# Reshaping a minibinder against a STAS/SEC14 domain protein

The target was a STAS/SEC14 domain-containing protein from Pirellulaceae, possibly a single domain of it.

Target sequence: MSDTCIGMLEHPEYLEFVISGDPTEQEWISLLHEIVESISRTGKPRVFIDASQIDHPVDSMIRYRMGIRTGETFGVLARIAALRPVWNDDNFWETVATNRGAIAKSGEDRSALIEWLLCDE

Starting minibinder, 91 residues: EIYRKVAEFEAELPAGNEVEVEVVRDKELDVYEIDVKDKENKKHIFFAIGENTLEVYVNGKQVKKEKIKQEEAFSKVSKALGLSEDLKLVN

The two are predicted to dock like this:
């Protein structure tokens, strides 16, 4: 088993998920399921994912597949911001997800991402 | 260093440089995924071949989405990559 850790913190206006270690593709899929369940439970459709502490670069095929799943799972029903590790300098997941209808953004600046996440309309 | 353009896909591949190519069949998404990495110039070209579509991404940006039959997509990608034989999947 990997050293993967997933945490959740409920904020007044958004849900925060923290994932670290070396998650497998199945563990990324599990994170999406937890997000869906948490949105349903709390009624909060704004989600921040802190992936800045991932140990290794995530494979492009996993990023592609997760982008597809994000768009298919959420569409416009959630607004999702993802903080990526500094060594990951492109927005492949964001591109794939938004091409499939998600309201998604990734980046390296936590404050900018939270500002975007809380922006209306 | 010398860049050759894969003009049909509006992408660049370094001529003569080492390129890693990985091909995977994603049965859940019904897509063939082709990941091309140029180690020296940090270029990353990703092809997604669905039943009737070809998507091309360069460094995380979608540069092409084309309605095309799967066999033709494989042929186009193989030709664009300079392969002497079409890419094939064993399953």

The site was mostly helical. On the target, Met61, Tyr64, Phe92 and Val96 offered nonpolar surface, accompanied by basic Arg63, Arg65, Arg69 and Arg100 and acidic Asp59 and Asp90. The binder met this surface with its beta strands and nearby loops.

Every structure and outcome here was predicted, with no binding measurements involved. A script chose the changes and applied them to the template, meaning the best design so far.

## Design 1: E22D and V31I

Binder Glu22, in strand 2, rested against target Met61 near the like-charged Asp59, while binder Val31, in strand 3, grazed target Tyr64. In the prediction, E22D with V31I neither clearly helped nor hurt binding, so the template stayed.

The shorter Asp22 drew back from target Asp59 but hardly reached Met61, and the larger Ile31 settled against target Tyr64. Gains and losses may have cancelled.

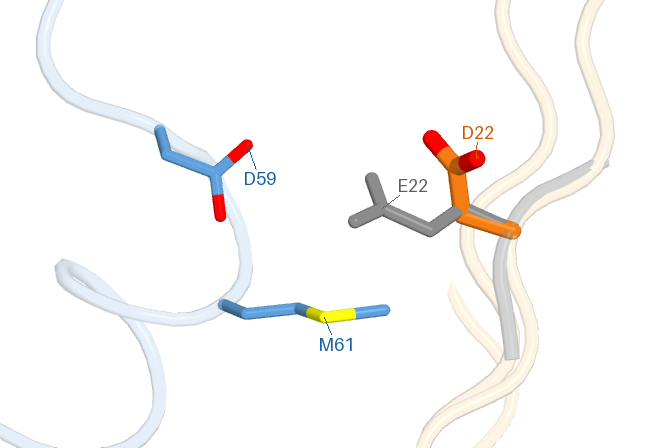
E22D beside target Asp59 and Met61, with the old side chain gray, the new one orange and target residues blue. The close-ups each come from a single predicted structure, whose polar contacts are dashed; the description keeps to bonds found in a majority of the models.

## Design 2: E33D and E55I

Binder Glu33, in strand 3, lay against target Met61, Tyr64 and Arg65, forming a salt bridge with the arginine. Binder Glu55, in strand 5, paired with target Arg100. With E33D and E55I, the binder was predicted to bind far less tightly.

No reliable pose emerged. Aspartate keeps the charge but shortens the reach, and isoleucine cannot form a salt bridge, so either change could have been responsible.

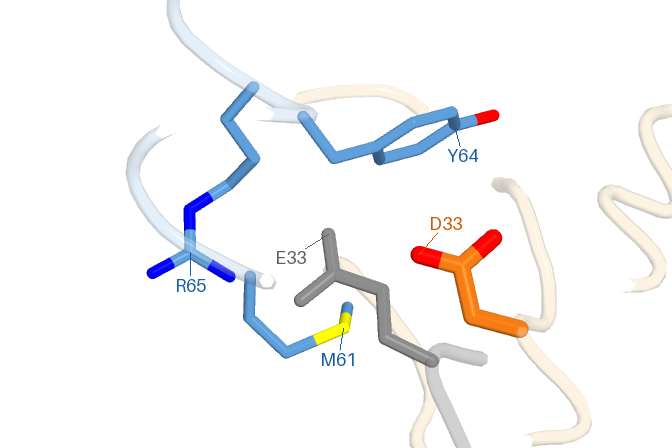
E33D with target Met61, Tyr64 and Arg65.

## Design 3: F46D and E55Y

Binder Phe46, in strand 4, nestled among target Ser60, Met61, Tyr64 and Phe92, while binder Glu55 bridged to target Arg100. Against the template, F46D with E55Y lost heavily on predicted binding.

The binder could not be placed with confidence. Burying a charge among largely nonpolar neighbors was probably costly, though losing the salt bridge may also have mattered.

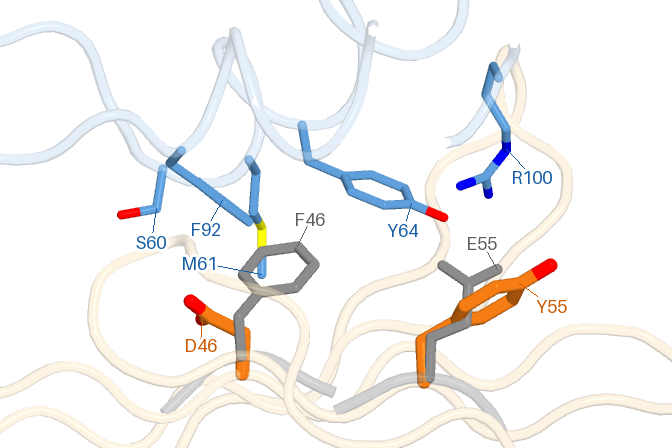
F46D and E55Y laid onto the template's pose, with target Ser60, Met61, Tyr64, Phe92 and Arg100.

## Design 4: P14S and D26N

Binder Pro14 sat in a loop with no consistent target contact, and Asp26, in strand 2, leaned on target Arg65 in a salt bridge. When P14S and D26N were introduced, the computed verdict was improvement, and both entered the template.

Ser14 made no steady contact either, and Asn26 only brushed target Arg65. The contacts do not explain the gain, but they suggest that this salt bridge was dispensable.

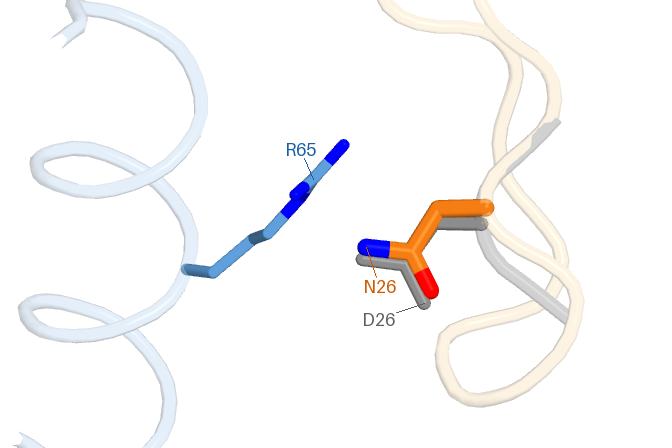
D26N with target Arg65.

## Design 5: E33V and F46D

Binder Glu33 and Phe46 both touched target Met61 and Tyr64 from neighboring strands. Given E33V and F46D, the binder was expected to bind far worse.

Its placement was uncertain. Valine cannot pair with target Arg65, and aspartate lacks a ring to cover nonpolar surface, so both changes plausibly contributed.

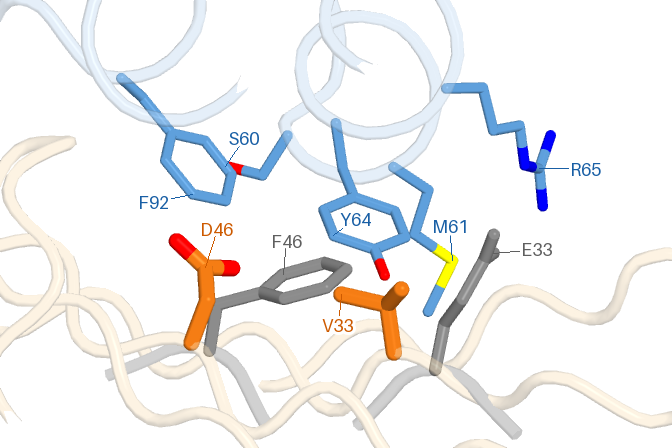
F46D and E33V laid onto the template's pose, with target Ser60, Met61, Tyr64, Arg65 and Phe92.

## Design 6: H44D and Q62M

In the template, binder His44, in strand 4, hydrogen-bonded to target Asp90 and lay against Phe92. Binder Gln62, in strand 6, hydrogen-bonded to target Asn99. Binding was modelled for H44D with Q62M, and the pair helped. Both were carried forward.

Asp44 formed a hydrogen bond to target Ser60 and a salt bridge with Arg63, whereas Met62 only skimmed target Thr95 and Asn99. The new charge pair is a plausible explanation, although neither change was tested alone.

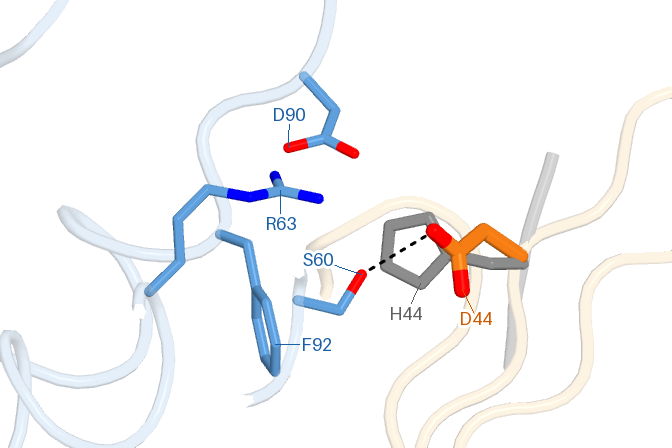
H44D with target Ser60, Arg63, Asp90 and Phe92.

## Design 7: E33F and Y57W

Binder Tyr57, in strand 5, covered target Phe92, Thr95 and Val96, while binder Glu33 held target Arg65. With E33F and Y57W, the modelled binder appeared to bind far less tightly.

There was no trustworthy pose to inspect. The bulkier rings may have crowded the interface, and phenylalanine also removed a charge suited to the arginine.

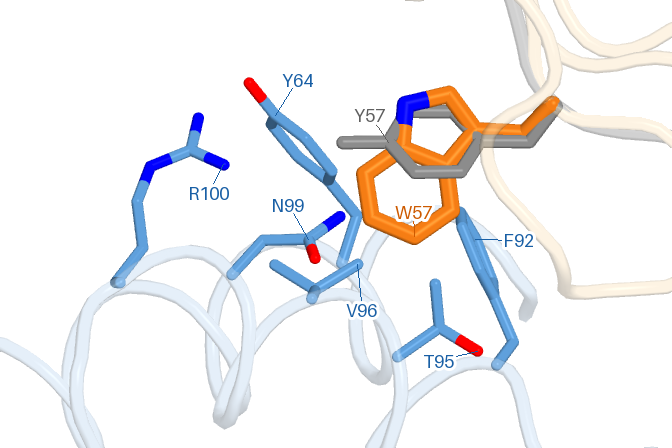
Y57W laid onto the template's pose, with target Tyr64, Phe92, Thr95, Val96, Asn99 and Arg100.

## Design 8: L29F and F46N

Binder Leu29 reached from a loop to target Ile68, and binder Phe46 sat against target Ser60, Met61, Tyr64 and Phe92. Compared with the template, L29F with F46N lost by a wide margin on computed binding.

No dependable arrangement was found. Asparagine is neutral, so losing the ring may be damaging even without adding a charge, though the larger residue at 29 could share the blame.

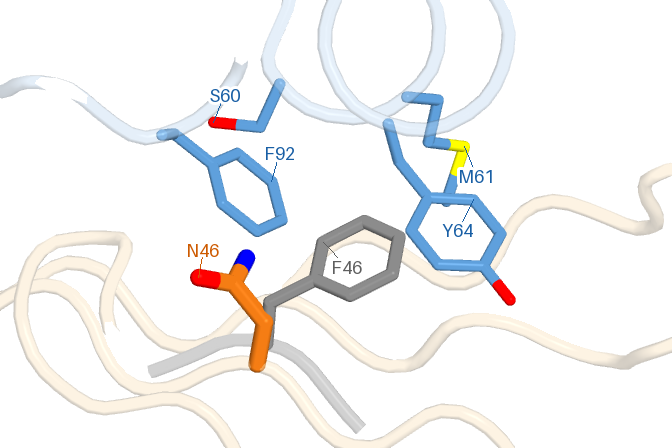
F46N laid onto the template's pose, with target Ser60, Met61, Tyr64 and Phe92.

## Design 9: D44L and F46L

On binder strand 4, Asp44 engaged target Ser60 and Arg63, next to the binder's Phe46 ring. Once D44L and F46L were introduced, the predicted verdict was severe impairment.

The binder adopted a different pose, with Leu44 against target Tyr64 and Phe92, and Leu46 against target Phe92 alone. Nonpolar character apparently could not replace the combination of polar contacts and a broad, flat ring.

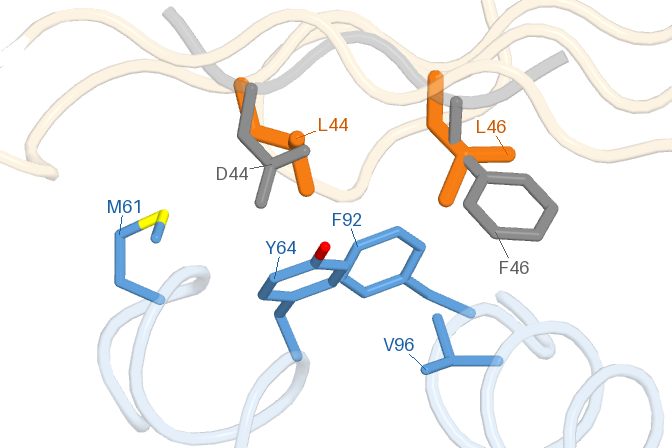
F46L and D44L with target Met61, Tyr64, Phe92 and Val96, the old binder laid onto the new pose.

## Design 10: E33K and D44L

Binder Glu33 and Asp44 formed salt bridges with target Arg65 and Arg63, respectively. Given E33K and D44L, the binder was predicted to bind much worse.

The pose was unresolved. Both acids were gone, and lysine would bring a positive charge toward target Arg65, probably turning attraction into repulsion.

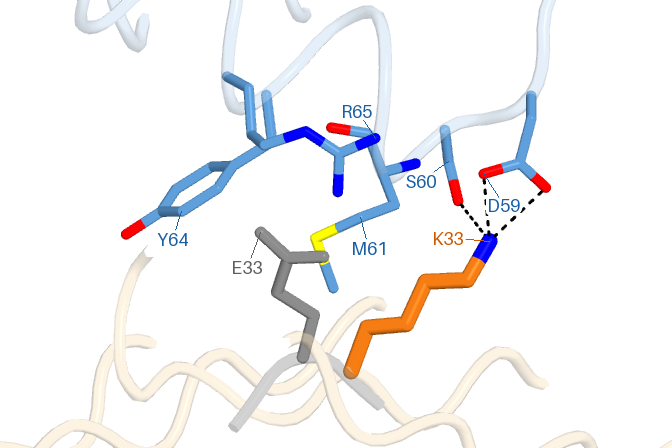
E33K with target Asp59, Ser60, Met61, Tyr64 and Arg65.

## Design 11: E22D and E33K

Binder Glu22 and Glu33 both rested on target Met61, with Glu33 also bridging to target Arg65. Binding was computed for E22D with E33K, which hurt it badly.

The prediction settled on no convincing pose. Since E22D had been tolerated alongside V31I, the charge reversal at 33 is the stronger suspect.

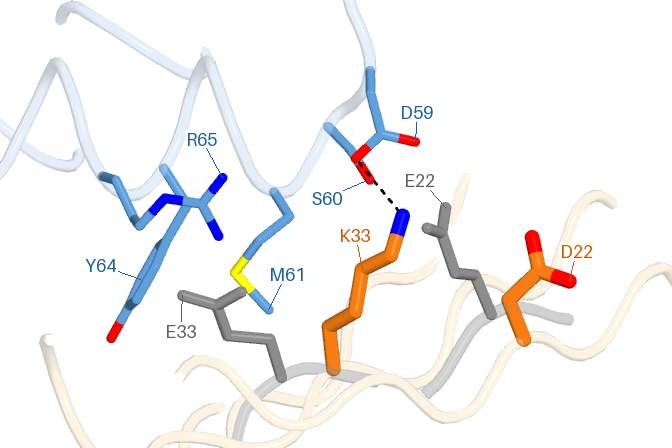
E33K and E22D with target Asp59, Ser60, Met61, Tyr64 and Arg65.

## Design 12: E33K and E55Q

Binder Glu33 and Glu55 paired with target Arg65 and Arg100, respectively. With E33K and E55Q, the binder appeared in the prediction to hold the target far less tightly.

Its contacts could not be read reliably. Glutamine preserves glutamate's approximate shape without its charge, so the pair probably left the binder poorly matched to these arginines.

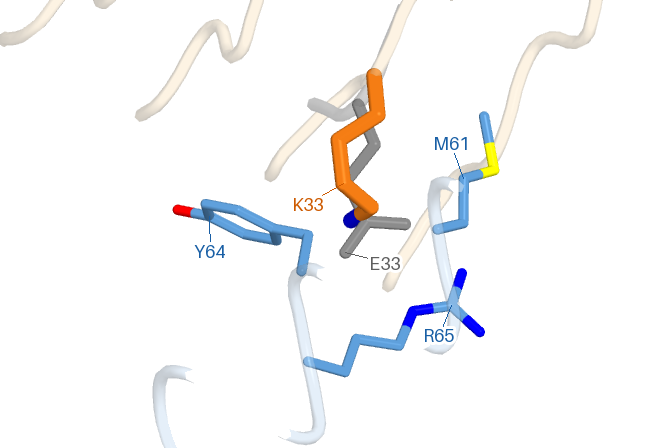
E33K laid onto the template's pose, with target Met61, Tyr64 and Arg65.

## Design 13: E55K and Y57L

On binder strand 5, Glu55 met target Arg100, and Tyr57 lay over target Phe92, Thr95 and Val96. Against the template, E55K with Y57L fell far behind on predicted binding.

The complex had no well-defined pose. Lysine may have repelled the arginine, and leucine may have been too small to cover the tyrosine's patch.

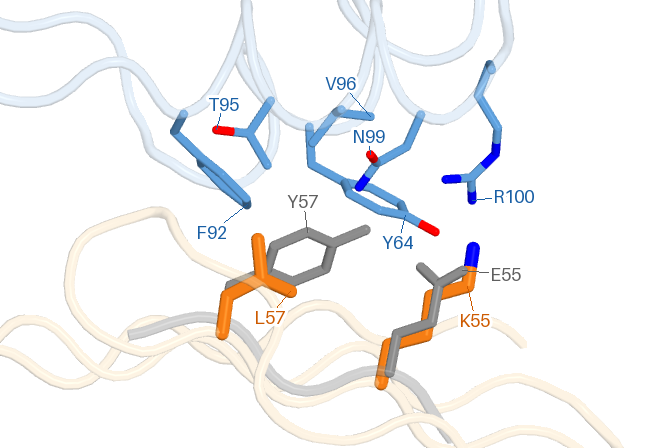
Y57L and E55K laid onto the template's pose, with target Tyr64, Phe92, Thr95, Val96, Asn99 and Arg100.

## Design 14: A11L and F74L

Neither binder Ala11, in strand 1, nor Phe74, in its helix, touched the target consistently. When A11L and F74L were introduced, the modelled verdict was better binding, and both joined the template.

Neither leucine made steady target contact, but binder Tyr3 gained a hydrogen bond to target Glu25 and lay against both that residue and target Arg65. Repacking within the binder may have repositioned the tyrosine, an indirect effect that cannot be assigned to either change.

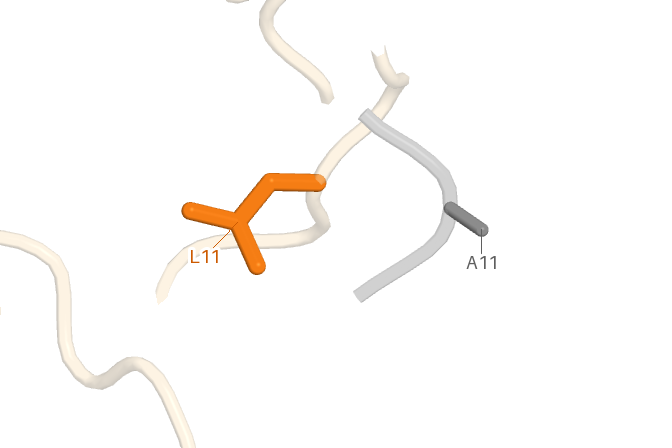
A11L, the old binder laid onto the new pose, with no target residue close enough to draw.

## Design 15: D35S and A48M

Binder Asp35, in strand 3, sat near the like-charged target Asp59, and binder Ala48, in strand 4, touched target Tyr64. Given D35S and A48M, the binder was expected to bind far worse.

Ser35 hydrogen-bonded to target Ser60, and Met48 still touched target Tyr64. However, binder Val31 lost the packing it had by then against that tyrosine, while binder Asp44 lost its bond to target Ser60 and came near target Asp90. Methionine's bulk may have disturbed the fit, or serine may have competed for the hydrogen bond.

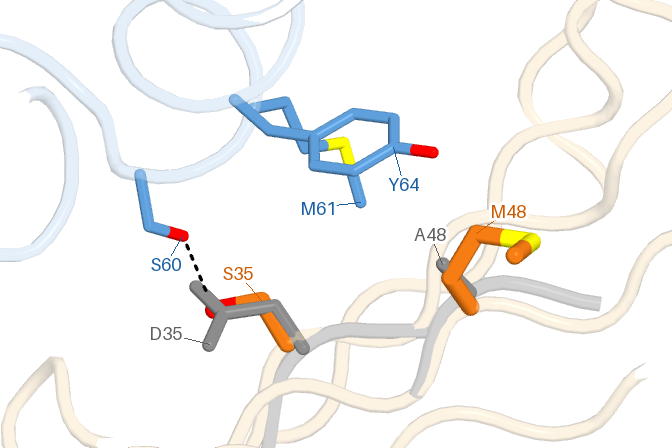
D35S and A48M with target Ser60, Met61 and Tyr64.

## Design 16: E22L and E33F

Binder Glu22 lay on target Met61 near Asp59, and binder Glu33 spanned target Met61, Tyr64 and Arg65. Binding was modelled for E22L with E33F, which hurt it greatly.

The pose shifted, leaving Leu22 just brushing target Asn99. Phe33 kept target Met61 and Tyr64 but not Arg65. Binder Tyr3, Glu28 and Leu29 also lost their respective contacts with target Arg65, Arg69 and Ile68. The salt bridge from position 33 may have helped keep this whole edge aligned.

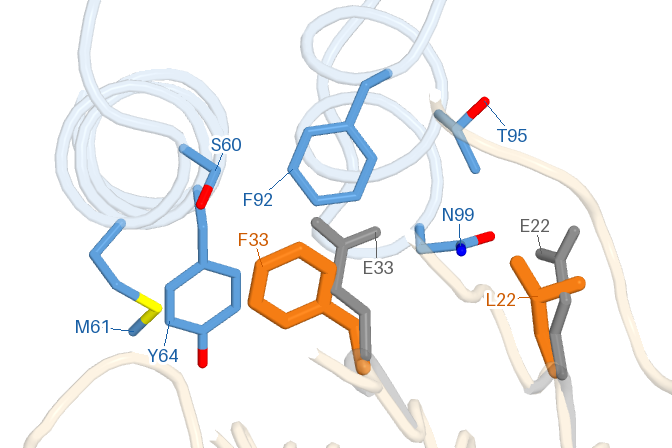
E33F and E22L with target Ser60, Met61, Tyr64, Phe92, Thr95 and Asn99, the old binder laid onto the new pose.

## Design 17: Y3E and K61Q

Binder Tyr3, in strand 1, contacted target Glu25 and Arg65, while binder Lys61, in strand 6, grazed target Thr95. With Y3E and K61Q, the binder was predicted to bind less tightly, so the template stayed.

Glu3 had no lasting target contact, and Gln61 only skimmed target Asn91 and Thr95. Losing the tyrosine's packing and hydrogen bond seems the likelier cause, though it was not isolated.

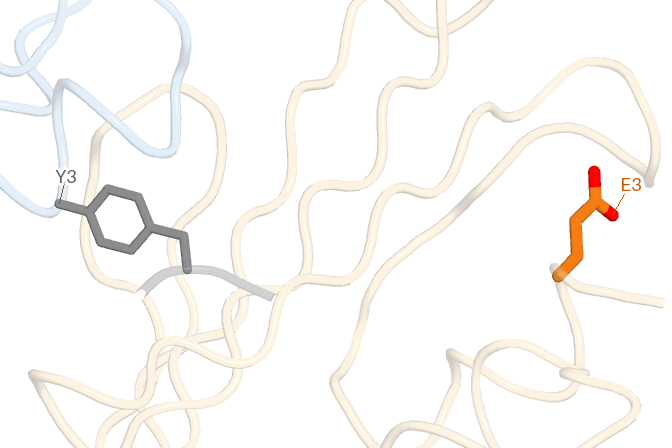
Y3E, the old binder laid onto the new pose, with no target residue close enough to draw.

## The resulting binder

Design 14 was the best overall, carrying P14S, D26N, H44D, Q62M, A11L and F74L. Its predicted binding was far better than the starting design's, and its interface was modelled with confidence.

Final sequence: EIYRKVAEFELELSAGNEVEVEVVRNKELDVYEIDVKDKENKKDIFFAIGENTLEVYVNGKMVKKEKIKQEEALSKVSKALGLSEDLKLVN

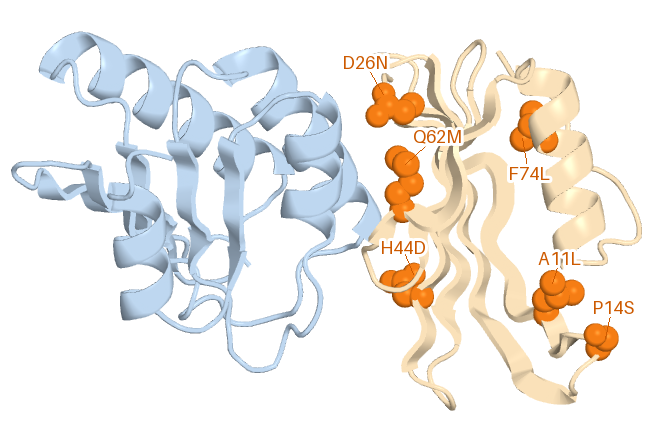
The final complex, with the target pale blue, the binder pale orange and side chains that differ from the start as orange spheres.

## What this target wants

The predictions favor aromatic rings over the nonpolar surface: binder Phe46 against target Met61, Tyr64 and Phe92, and binder Tyr57 against target Phe92, Thr95 and Val96. Compact binder residues complete the packing, with Val24 on target Met61, Val31 and Ala48 on target Tyr64, and Leu29 on target Ile68. Binder Tyr3 appears useful for reaching target Glu25 and Arg65.

They also favor acids facing the arginines, with binder Glu33, Glu55 and Glu28 meeting target Arg65, Arg100 and Arg69, respectively. Aspartate suits binder position 44, where it kept its hydrogen bond to target Ser60 in the final model, although the bridge to Arg63 did not persist.

The predictions argue against shortening, neutralizing or reversing the acid at binder position 33, removing the ring at 46, and disturbing Glu55 or Tyr57. Leucine at 44 and extra bulk at 48 also warrant caution. Because every change came with a partner, these preferences remain inferences, best supported at positions 33, 46 and 55, where varied replacements always accompanied much weaker predicted binding.